# Swaps in an antibody Fv against an archaeal DUF115 protein

The target was a DUF115 domain-containing protein from Archaea.

Target sequence: MIFNKTKFGKIWIDQNKYKHDIYLYPDGTIEKRDKSHSPRIGGHRSLSEWEINKILEQNPEIVIIGMGQSGVLPFTEKVEEILDKLDNRDDIEVIKGNTPDILDKTNNALTSGKKVAGIFHTTC

Starting Fv, with heavy (HC) and light (LC) chains each numbered sequentially: VH: QVQLVQSGAEVKKPGSSVKVSCKASGYGFYQLYLSWVRQAPGQGLEYLGIIELFYGTTNYNEKFKGRVTITADKSTSTAYMELSSLRSEDTAVYYCARANQVGSPNYYAIRVWGQGTMVTVSS VL: DVVMTQSPLSLPVTLGQPASISCRSSQSLVTSLGSNLLYWFQQRPGQSPRRLIYKVSNRNSGVPDRFSGSGSGTDFTLKISRVEAEDVGVYYCMQAIQSPTTFGQGTKLEIK

A model of the two together, with the target as the first chain:
């Protein structure tokens, strides 16, 4: 599996073009992001606690958060608290960054033999 | 879990340079930010700069600009700090420390410290 | 640069008694999302520093619950509810809101 590139509202993975945000699971499954649990913050759909818990269900060792082309994906206070706790554990690594900037890390992580999950925001 | 192992103690003459290494092992390769902090004998902590190993991006404390160079070898997860034009007041323990990004991209907070490297500058 | 001011710089304490260390910043440590980027470190004699507290009040794993942090904005406090012999060392506050990262001057805790 190779994350090839991203443009506004789009991400290319292997031979597939996705015109929406996606989840990545440790088994290699790609699923369309469900924003229905995401409150708006400053006019943007936030990353929800429901979403974080969803990708943690498969006990990943690496969690990747693509924050959009310009890194505008907002977090609720609960999600900030969860991510802070994850950042201070020794058994999981959280990778955050602008979605175009984290693709090289994503591809490297996918070849590491570790369990990788992620959320990839593709717009702002 | 991350472990940071630094190179051994050094004795240097004024005007020379020193290069200290810091090898990171364990968990957390992709968000590996290594900072350098020094502590003169009986004194407090003074920040020198930081490198992100994966991309090699650096930021320096302006006080040391021109004398400090921080580099990395991503393949060995090793950072290096070189301090040039050494003076007796550069005598200190030099720490590498792992930091996490804690906000929008310019904020890093130290989490784990290496064992330190004593650098003695004397005639 | 953000100036971090600790008080007291020397803190002799009787075993089993409480201790309190103040840290004050020259500017607010609050992010736009309300987080305060203030951290506490302990340096035992002859050892490297270790982090005790992150973001004002969150204890690192393995840090005893007798350590607590509080404060916001520019005024912060580290408290030890009952000082033990192993608590001897120098305590530093650190800000992460602005480059360069800066530390308080340290508070040396000693047993009377």
């Amino acid at each position: 599996m190779i994350f090839n590139k991203t443009k506004f509202g789009k991400i290319w993975i292997d031979q597939n073009k996705y015109k929406h945000d996606i989840y990545l699971y440790p088994d290699g499954t790609i699923e369309k992001r469900d924003k229905s649990h995401s409150p708006r913050i400053g006019g943007h759909r936030s990353l929800s606690e429901w979403e974080i818990n969803k990708i943690l269900e498969q006990n990943p060792e690496i969690v990747i958060i693509g924050m959009g082309q310009s890194g505008v994906l907002p977090f609720t206070e609960k999600v900030e608290e969860i991510l802070d706790k994850l950042d201070n554990r020794d058994d999981i690594e959280v990778i955050k960054g602008n979605t175009p900037d984290i693709l090289d890390k994503t591809n490297n992580a996918l070849t590491s033999g570790k369990k990788v999950a992620g959320i990839f925001h593709t717009t702002c | 879990q991350v472990q940071l192992v630094q190179s051994g103690a050094e004795v240097k003459k004024p005007g020379s340079s020193v290069k200290v290494s810091c090898k990171a092992s364990g968990y957390g390769f992709y968000q590996l930010y290594l900072s350098w902090v020094r502590q003169a004998p009986g004194q407090g902590l003074e920040y020198l700069g930081i490198i992100e190993l994966f991309y090699g991006t650096t930021n320096y404390n302006e006080k040391f600009k021109g004398r400090v160079t921080i580099t990395a070898d991503k393949s060995t997860s090793t950072a290096y700090m070189e301090l040039s034009s050494l003076r007796s007041e550069d005598t200190a323990v030099y720490y590498c420390a792992r930091a996490n990004q804690v906000g929008s991209p310019n904020y890093y907070a130290i989490r784990v410290w290496g064992q330190g490297t004593m650098v003695t500058v004397s005639s | 640069d953000v100036v971090m001011t600790q008080s007291p710089l020397s803190l002799p304490v009787t075993l089993g008694q409480p201790a309190s260390i103040s840290c004050r910043s020259s500017q607010s440590l609050v992010t736009s999302l309300g987080s305060n980027l203030l951290y506490w470190f302990q340096q035992r004699p002859g050892q490297s520093p270790r982090r005790l507290i992150y973001k004002v009040s969150n204890r690192n794993s393995g840090v005893p619950d007798r350590f607590s942090g509080s404060g916001s904005g520019t005024d912060f406090t580290l408290k030890i509810s009952r000082v033990e012999a192993e608590d001897v060392g120098v305590y530093y506050c650190m800000q992460a809101i602005q480059s360069p990262t800066t530390f308080g001057q340290g508070t040396k805790l000693e047993i009377k």

All structures and binding outcomes here were computed, not measured.

## Trial 1: HC F to V at position 54

HC F54 lay against target D104, K105 and N108. The valine mutant looked like a large step backward in predicted binding, and the starting design remained the current lead. The variant could not be placed reliably on the target. Valine was probably too short to cover the helix surface beneath the ring.

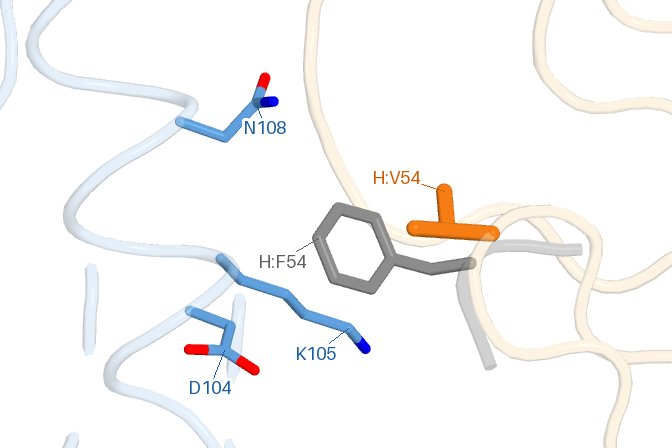
HC F to V at position 54, overlaid on the earlier pose near target D104, K105 and N108, with the old side chain gray, the new orange and target residues blue. Throughout, dashed lines are the polar contacts of just the one model drawn; the description keeps to bonds found in a majority of the models.

## Trial 2: HC P to Q at position 105

HC P105, in CDR-H3, had no lasting contact with the target. Glutamine seemed favorable to predicted binding and was kept. It made no steady contact either, but HC Q101 now met target K96, and HC S104 reached target F75 and E80. Removing proline's backbone constraint may have let the loop settle.

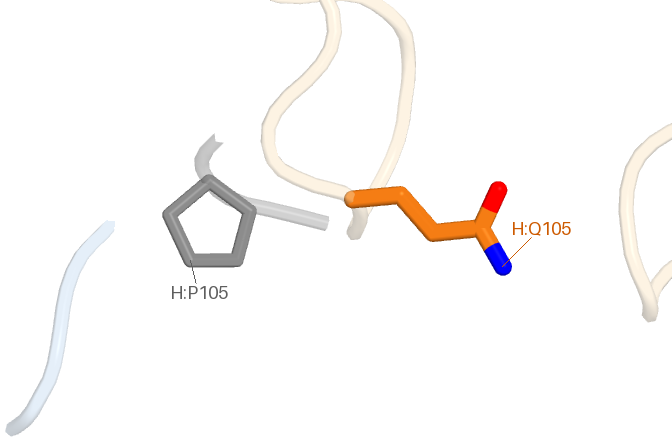
HC P to Q at position 105, overlaid on the new pose, with no target residue close enough to draw.

## Trial 3: HC G to N at position 28 and Q to L at position 31

HC G28 grazed target E93, while HC Q31 hydrogen-bonded to target E93 and V94 and touched I95. The outcome was a predicted gain in binding, and both swaps were kept. HC N28 made only glancing contacts, whereas HC L31 nestled against target I95 and K105. Leucine plausibly suited their hydrocarbon surfaces, although neither swap was tested alone.

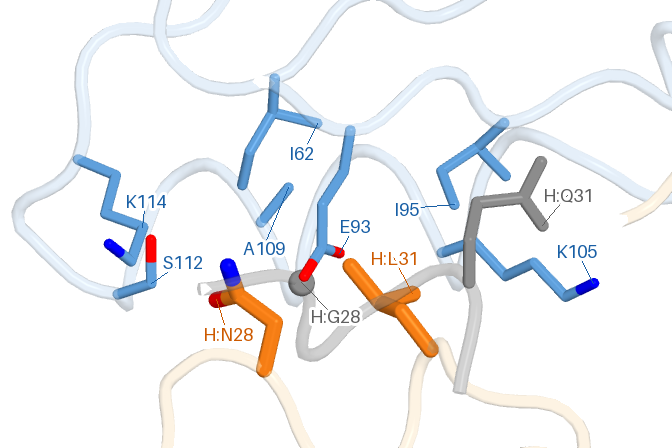
HC G to N at position 28 and Q to L at position 31, overlaid on the new pose near target E93, I95, K105 and S112.

## Trial 4: HC G to A at position 103 and LC Y to G at position 54

HC G103 brushed target F75, E80 and K96, and LC Y54 rested on target D84 and N88. This form was predicted to grip less tightly and was dropped. The HC A103 backbone bonded to target K96, but LC G54 lost the tyrosine's contacts. Either that gap or a less flexible CDR-H3 could have been responsible.

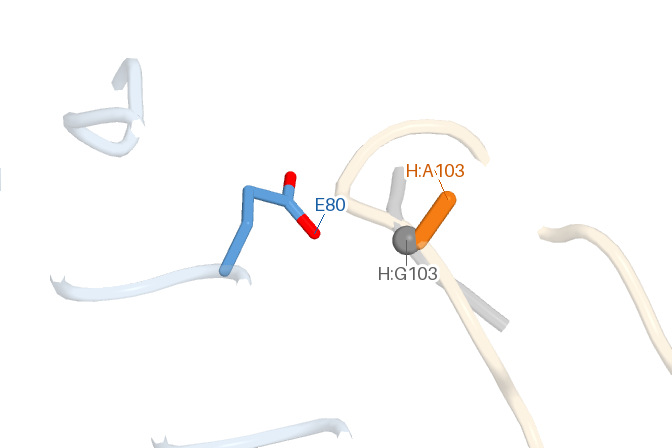
HC G to A at position 103, near target E80.

## Trial 5: LC K to N at position 55

LC K55 formed salt bridges with target E80 and D84. With asparagine swapped in, the Fv ended up a stronger predicted binder and became the current lead. LC N55 hydrogen-bonded to target D84, and the HC G103 backbone gained bonds to target D84 and D87. Closer seating of CDR-H3 may have outweighed the lost charge pairs.

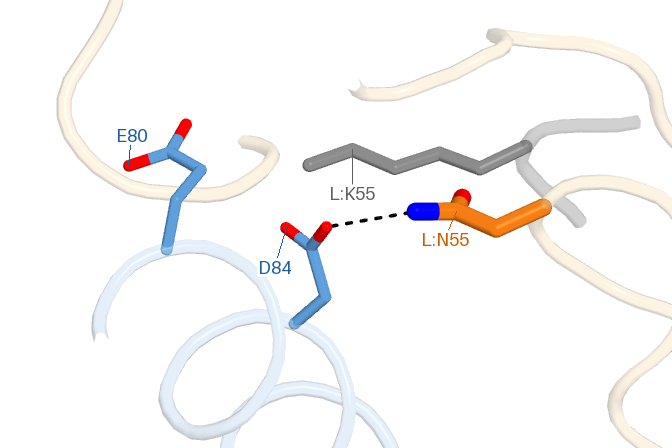
LC K to N at position 55, near target E80 and D84.

## Trial 6: LC Y to T at position 54

LC Y54 now leaned on target N88 alone. As for threonine, its predicted binding was about that of the current lead, so tyrosine stayed. LC T54 still touched target N88 and added a hydrogen bond to it, suggesting that a small polar side chain could stand in for the ring.

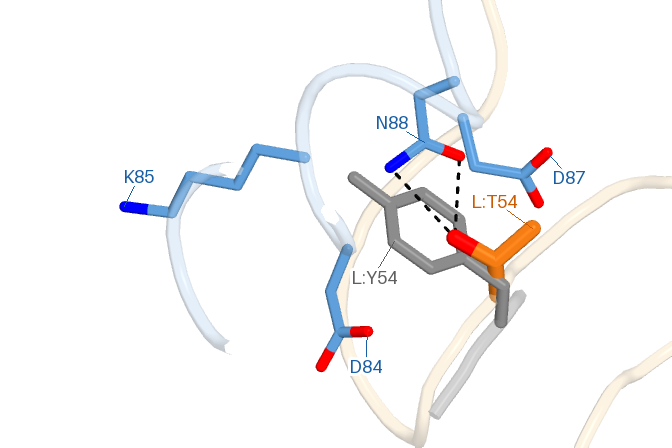
LC Y to T at position 54, near target D84, K85, D87 and N88.

## Trial 7: LC L to H at position 33

LC L33 sat against target F75 and E80. The histidine mutant looked like a step backward in the prediction and was set aside. It touched only target E80, apparently giving up a hydrophobic contact with no new bond in return.

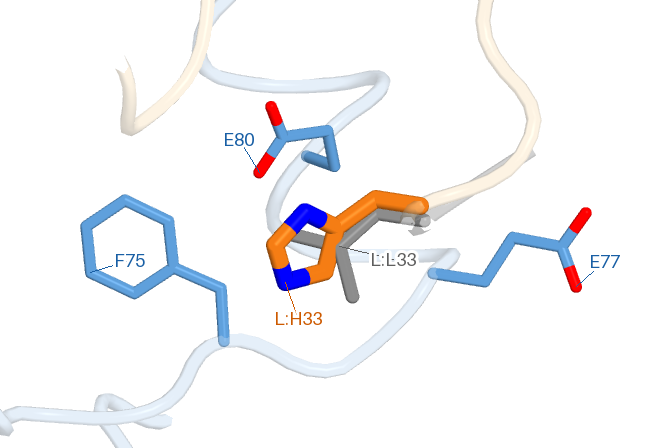
LC L to H at position 33, near target F75, E77 and E80.

## Trial 8: HC Y to T at position 30 and R to H at position 98

HC Y30 touched and hydrogen-bonded to target N108, and HC R98 formed a salt bridge with target E93. The pair of swaps seemed strongly unfavorable to predicted binding and was dropped. HC T30 only skimmed target N108, and HC H98 had no stable partner. Both lost polar links may have mattered, but their costs could not be separated.

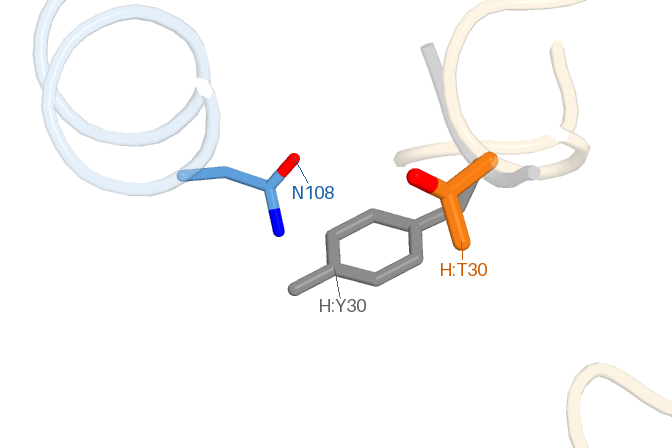
HC Y to T at position 30, near target N108.

## Trial 9: HC Y to N at position 55

HC Y55 bonded to the backbone of target D101 and lay along K105. The computed outcome was no real change in binding, and tyrosine stayed. Asparagine held neither contact, which suggested that they contributed little.

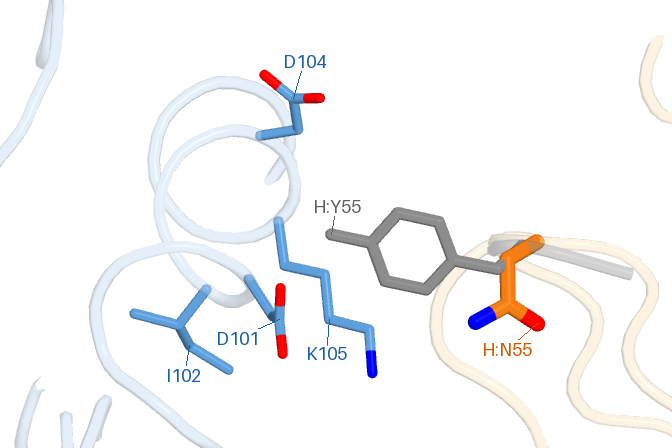
HC Y to N at position 55, near target D101, I102, D104 and K105.

## Trial 10: LC L to S at position 33 and N to K at position 55

LC L33 touched target F75 and E80, and LC N55 bonded to target D84. This form was predicted to grip about as tightly and was not adopted. Serine lost target F75 but hydrogen-bonded to E80, while lysine recovered both salt bridges. Since lysine had fared worse than asparagine in trial 5, serine may have compensated for it.

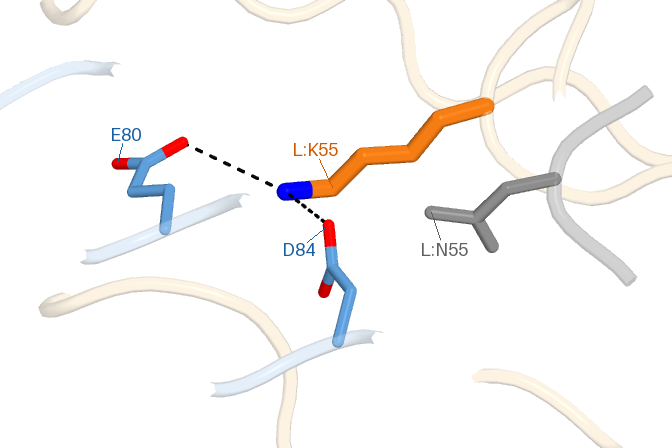
LC N to K at position 55, near target E80 and D84.

## Trial 11: HC L to T at position 31

HC L31 now lay against target K105 and A109. With threonine swapped in, modelled binding ended up much like the current lead's, and leucine stayed. HC T31 hydrogen-bonded to target E93 and touched I95, probably an even trade of helix contacts for strand contacts.

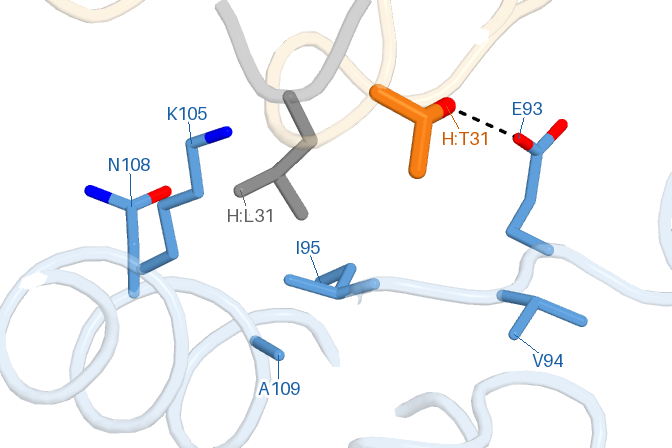
HC L to T at position 31, near target E93, I95, K105 and A109.

## Trial 12: HC Y to F at position 30 and G to Y at position 103

HC Y30 bonded to target N108, and the HC G103 backbone to target D84, D87 and K96. As for the double swap, it was predicted to bind far more loosely and was dropped. Lacking a hydroxyl, HC F30 lost its hydrogen bond. HC Y103 pressed against target L83, D84, D87, V94 and K96, but the backbone bonds vanished and neighboring loop residues lost contacts. Its bulk may have displaced CDR-H3, though either swap could have contributed.

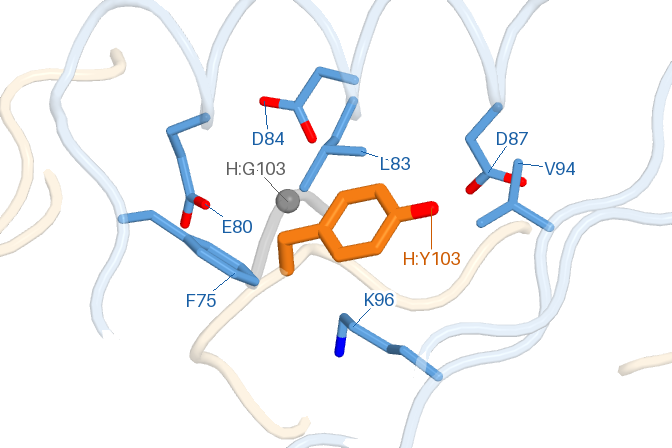
HC G to Y at position 103, near target L83, D84, D87, V94 and K96.

## Trial 13: HC Q to T at position 105 and LC L to K at position 33

HC Q105 grazed target E80, and LC L33 rested on target F75 and E80. The mutant looked like a setback for predicted binding and was not kept. HC T105 made no lasting contact, and LC K33 formed a salt bridge with target E80 but left F75. The new charge pair apparently could not offset the combined losses.

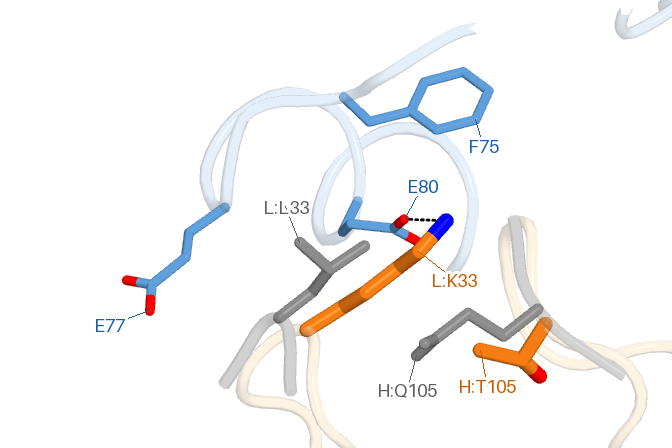
HC Q to T at position 105 and LC L to K at position 33, near target F75, E77 and E80.

## Trial 14: LC S to N at position 61

LC S61 scarcely reached target D90. Asparagine seemed inconsequential for predicted binding, so serine stayed. LC N61 did hydrogen-bond to target D90, but that bond perhaps only replaced one to water.

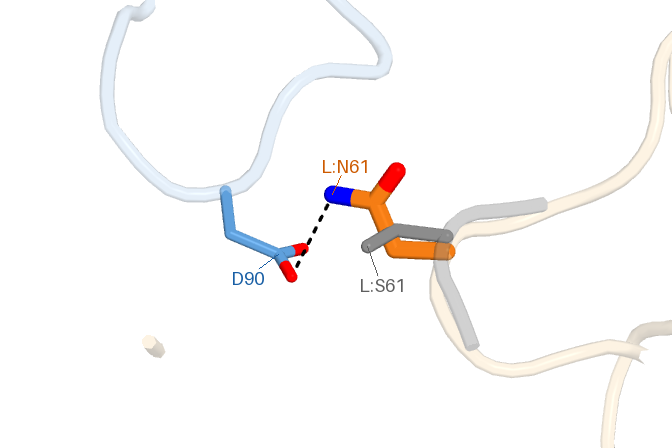
LC S to N at position 61, near target D90.

## Trial 15: HC Y to D at position 30 and L to V at position 53

HC Y30 touched and bonded to target N108, while HC L53 had no persistent target contact. The outcome was a predicted gain in binding, and both swaps were kept. HC D30 preserved the hydrogen bond, and HC V53 remained off the interface. Nearby, HC L31 reached target N108 and the HC N28 backbone bonded to target E93. Smaller side chains may have let CDR-H1 reseat, but neither swap could be credited alone.

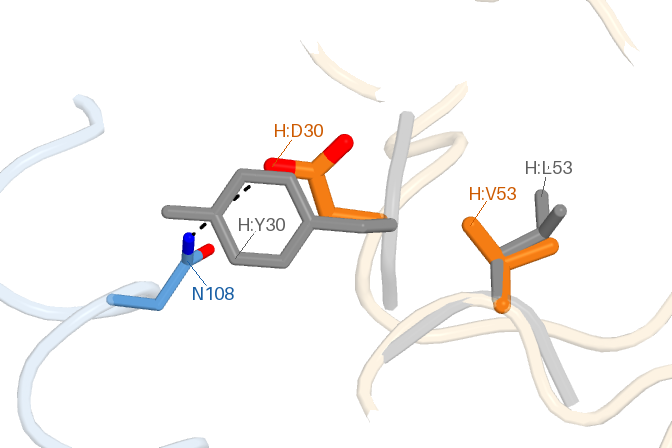
HC Y to D at position 30 and L to V at position 53, with target N108.

## The final design

The design from trial 15 was the best overall, with far better predicted binding than the start. It carried HC N28, D30, L31, V53 and Q105, together with LC N55.

Final sequence: VH: QVQLVQSGAEVKKPGSSVKVSCKASGYNFDLLYLSWVRQAPGQGLEYLGIIEVFYGTTNYNEKFKGRVTITADKSTSTAYMELSSLRSEDTAVYYCARANQVGSQNYYAIRVWGQGTMVTVSS VL: DVVMTQSPLSLPVTLGQPASISCRSSQSLVTSLGSNLLYWFQQRPGQSPRRLIYNVSNRNSGVPDRFSGSGSGTDFTLKISRVEAEDVGVYYCMQAIQSPTTFGQGTKLEIK

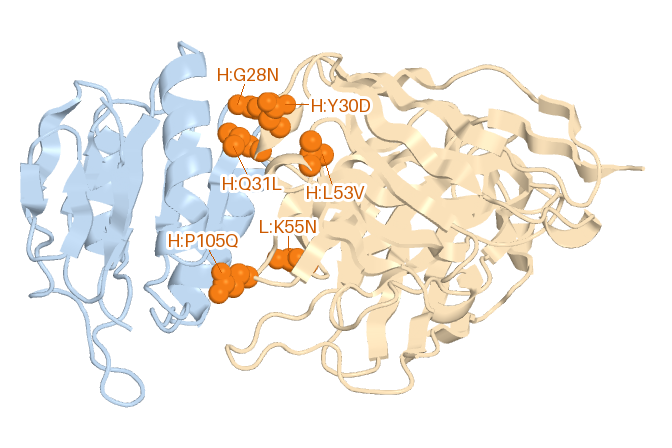
The final complex, with the target pale blue, the binder pale orange and side chains that differ from the start as orange spheres.

## What the predictions favored

Around target I95, K105 and N108, the predictions favored nonpolar cover flanked by polar bonds. The clearest requirement was the large ring of HC F54, beside a salt bridge from HC E52 to target K105. HC position 31 accepted leucine or threonine, and every lead had a hydrogen-bonding partner for target N108 at HC position 30.

Along target E80 to D90, the predictions favored a pliable CDR-H3, with glycine at HC position 103 and glutamine over proline at 105. Neutral asparagine at LC position 55 faced target D84, LC L33 covered target F75, and HC R111, never varied, paired with target D90. The rings at HC position 55 and LC position 54 were each replaceable.

The swaps to avoid were valine at HC position 54 and histidine at LC position 33. Enlarging HC G103, replacing HC R98 and removing the LC Y54 side chain were also suspect, although each was tried only in a pair. An added salt bridge or hydrogen bond did not by itself ensure tighter predicted binding.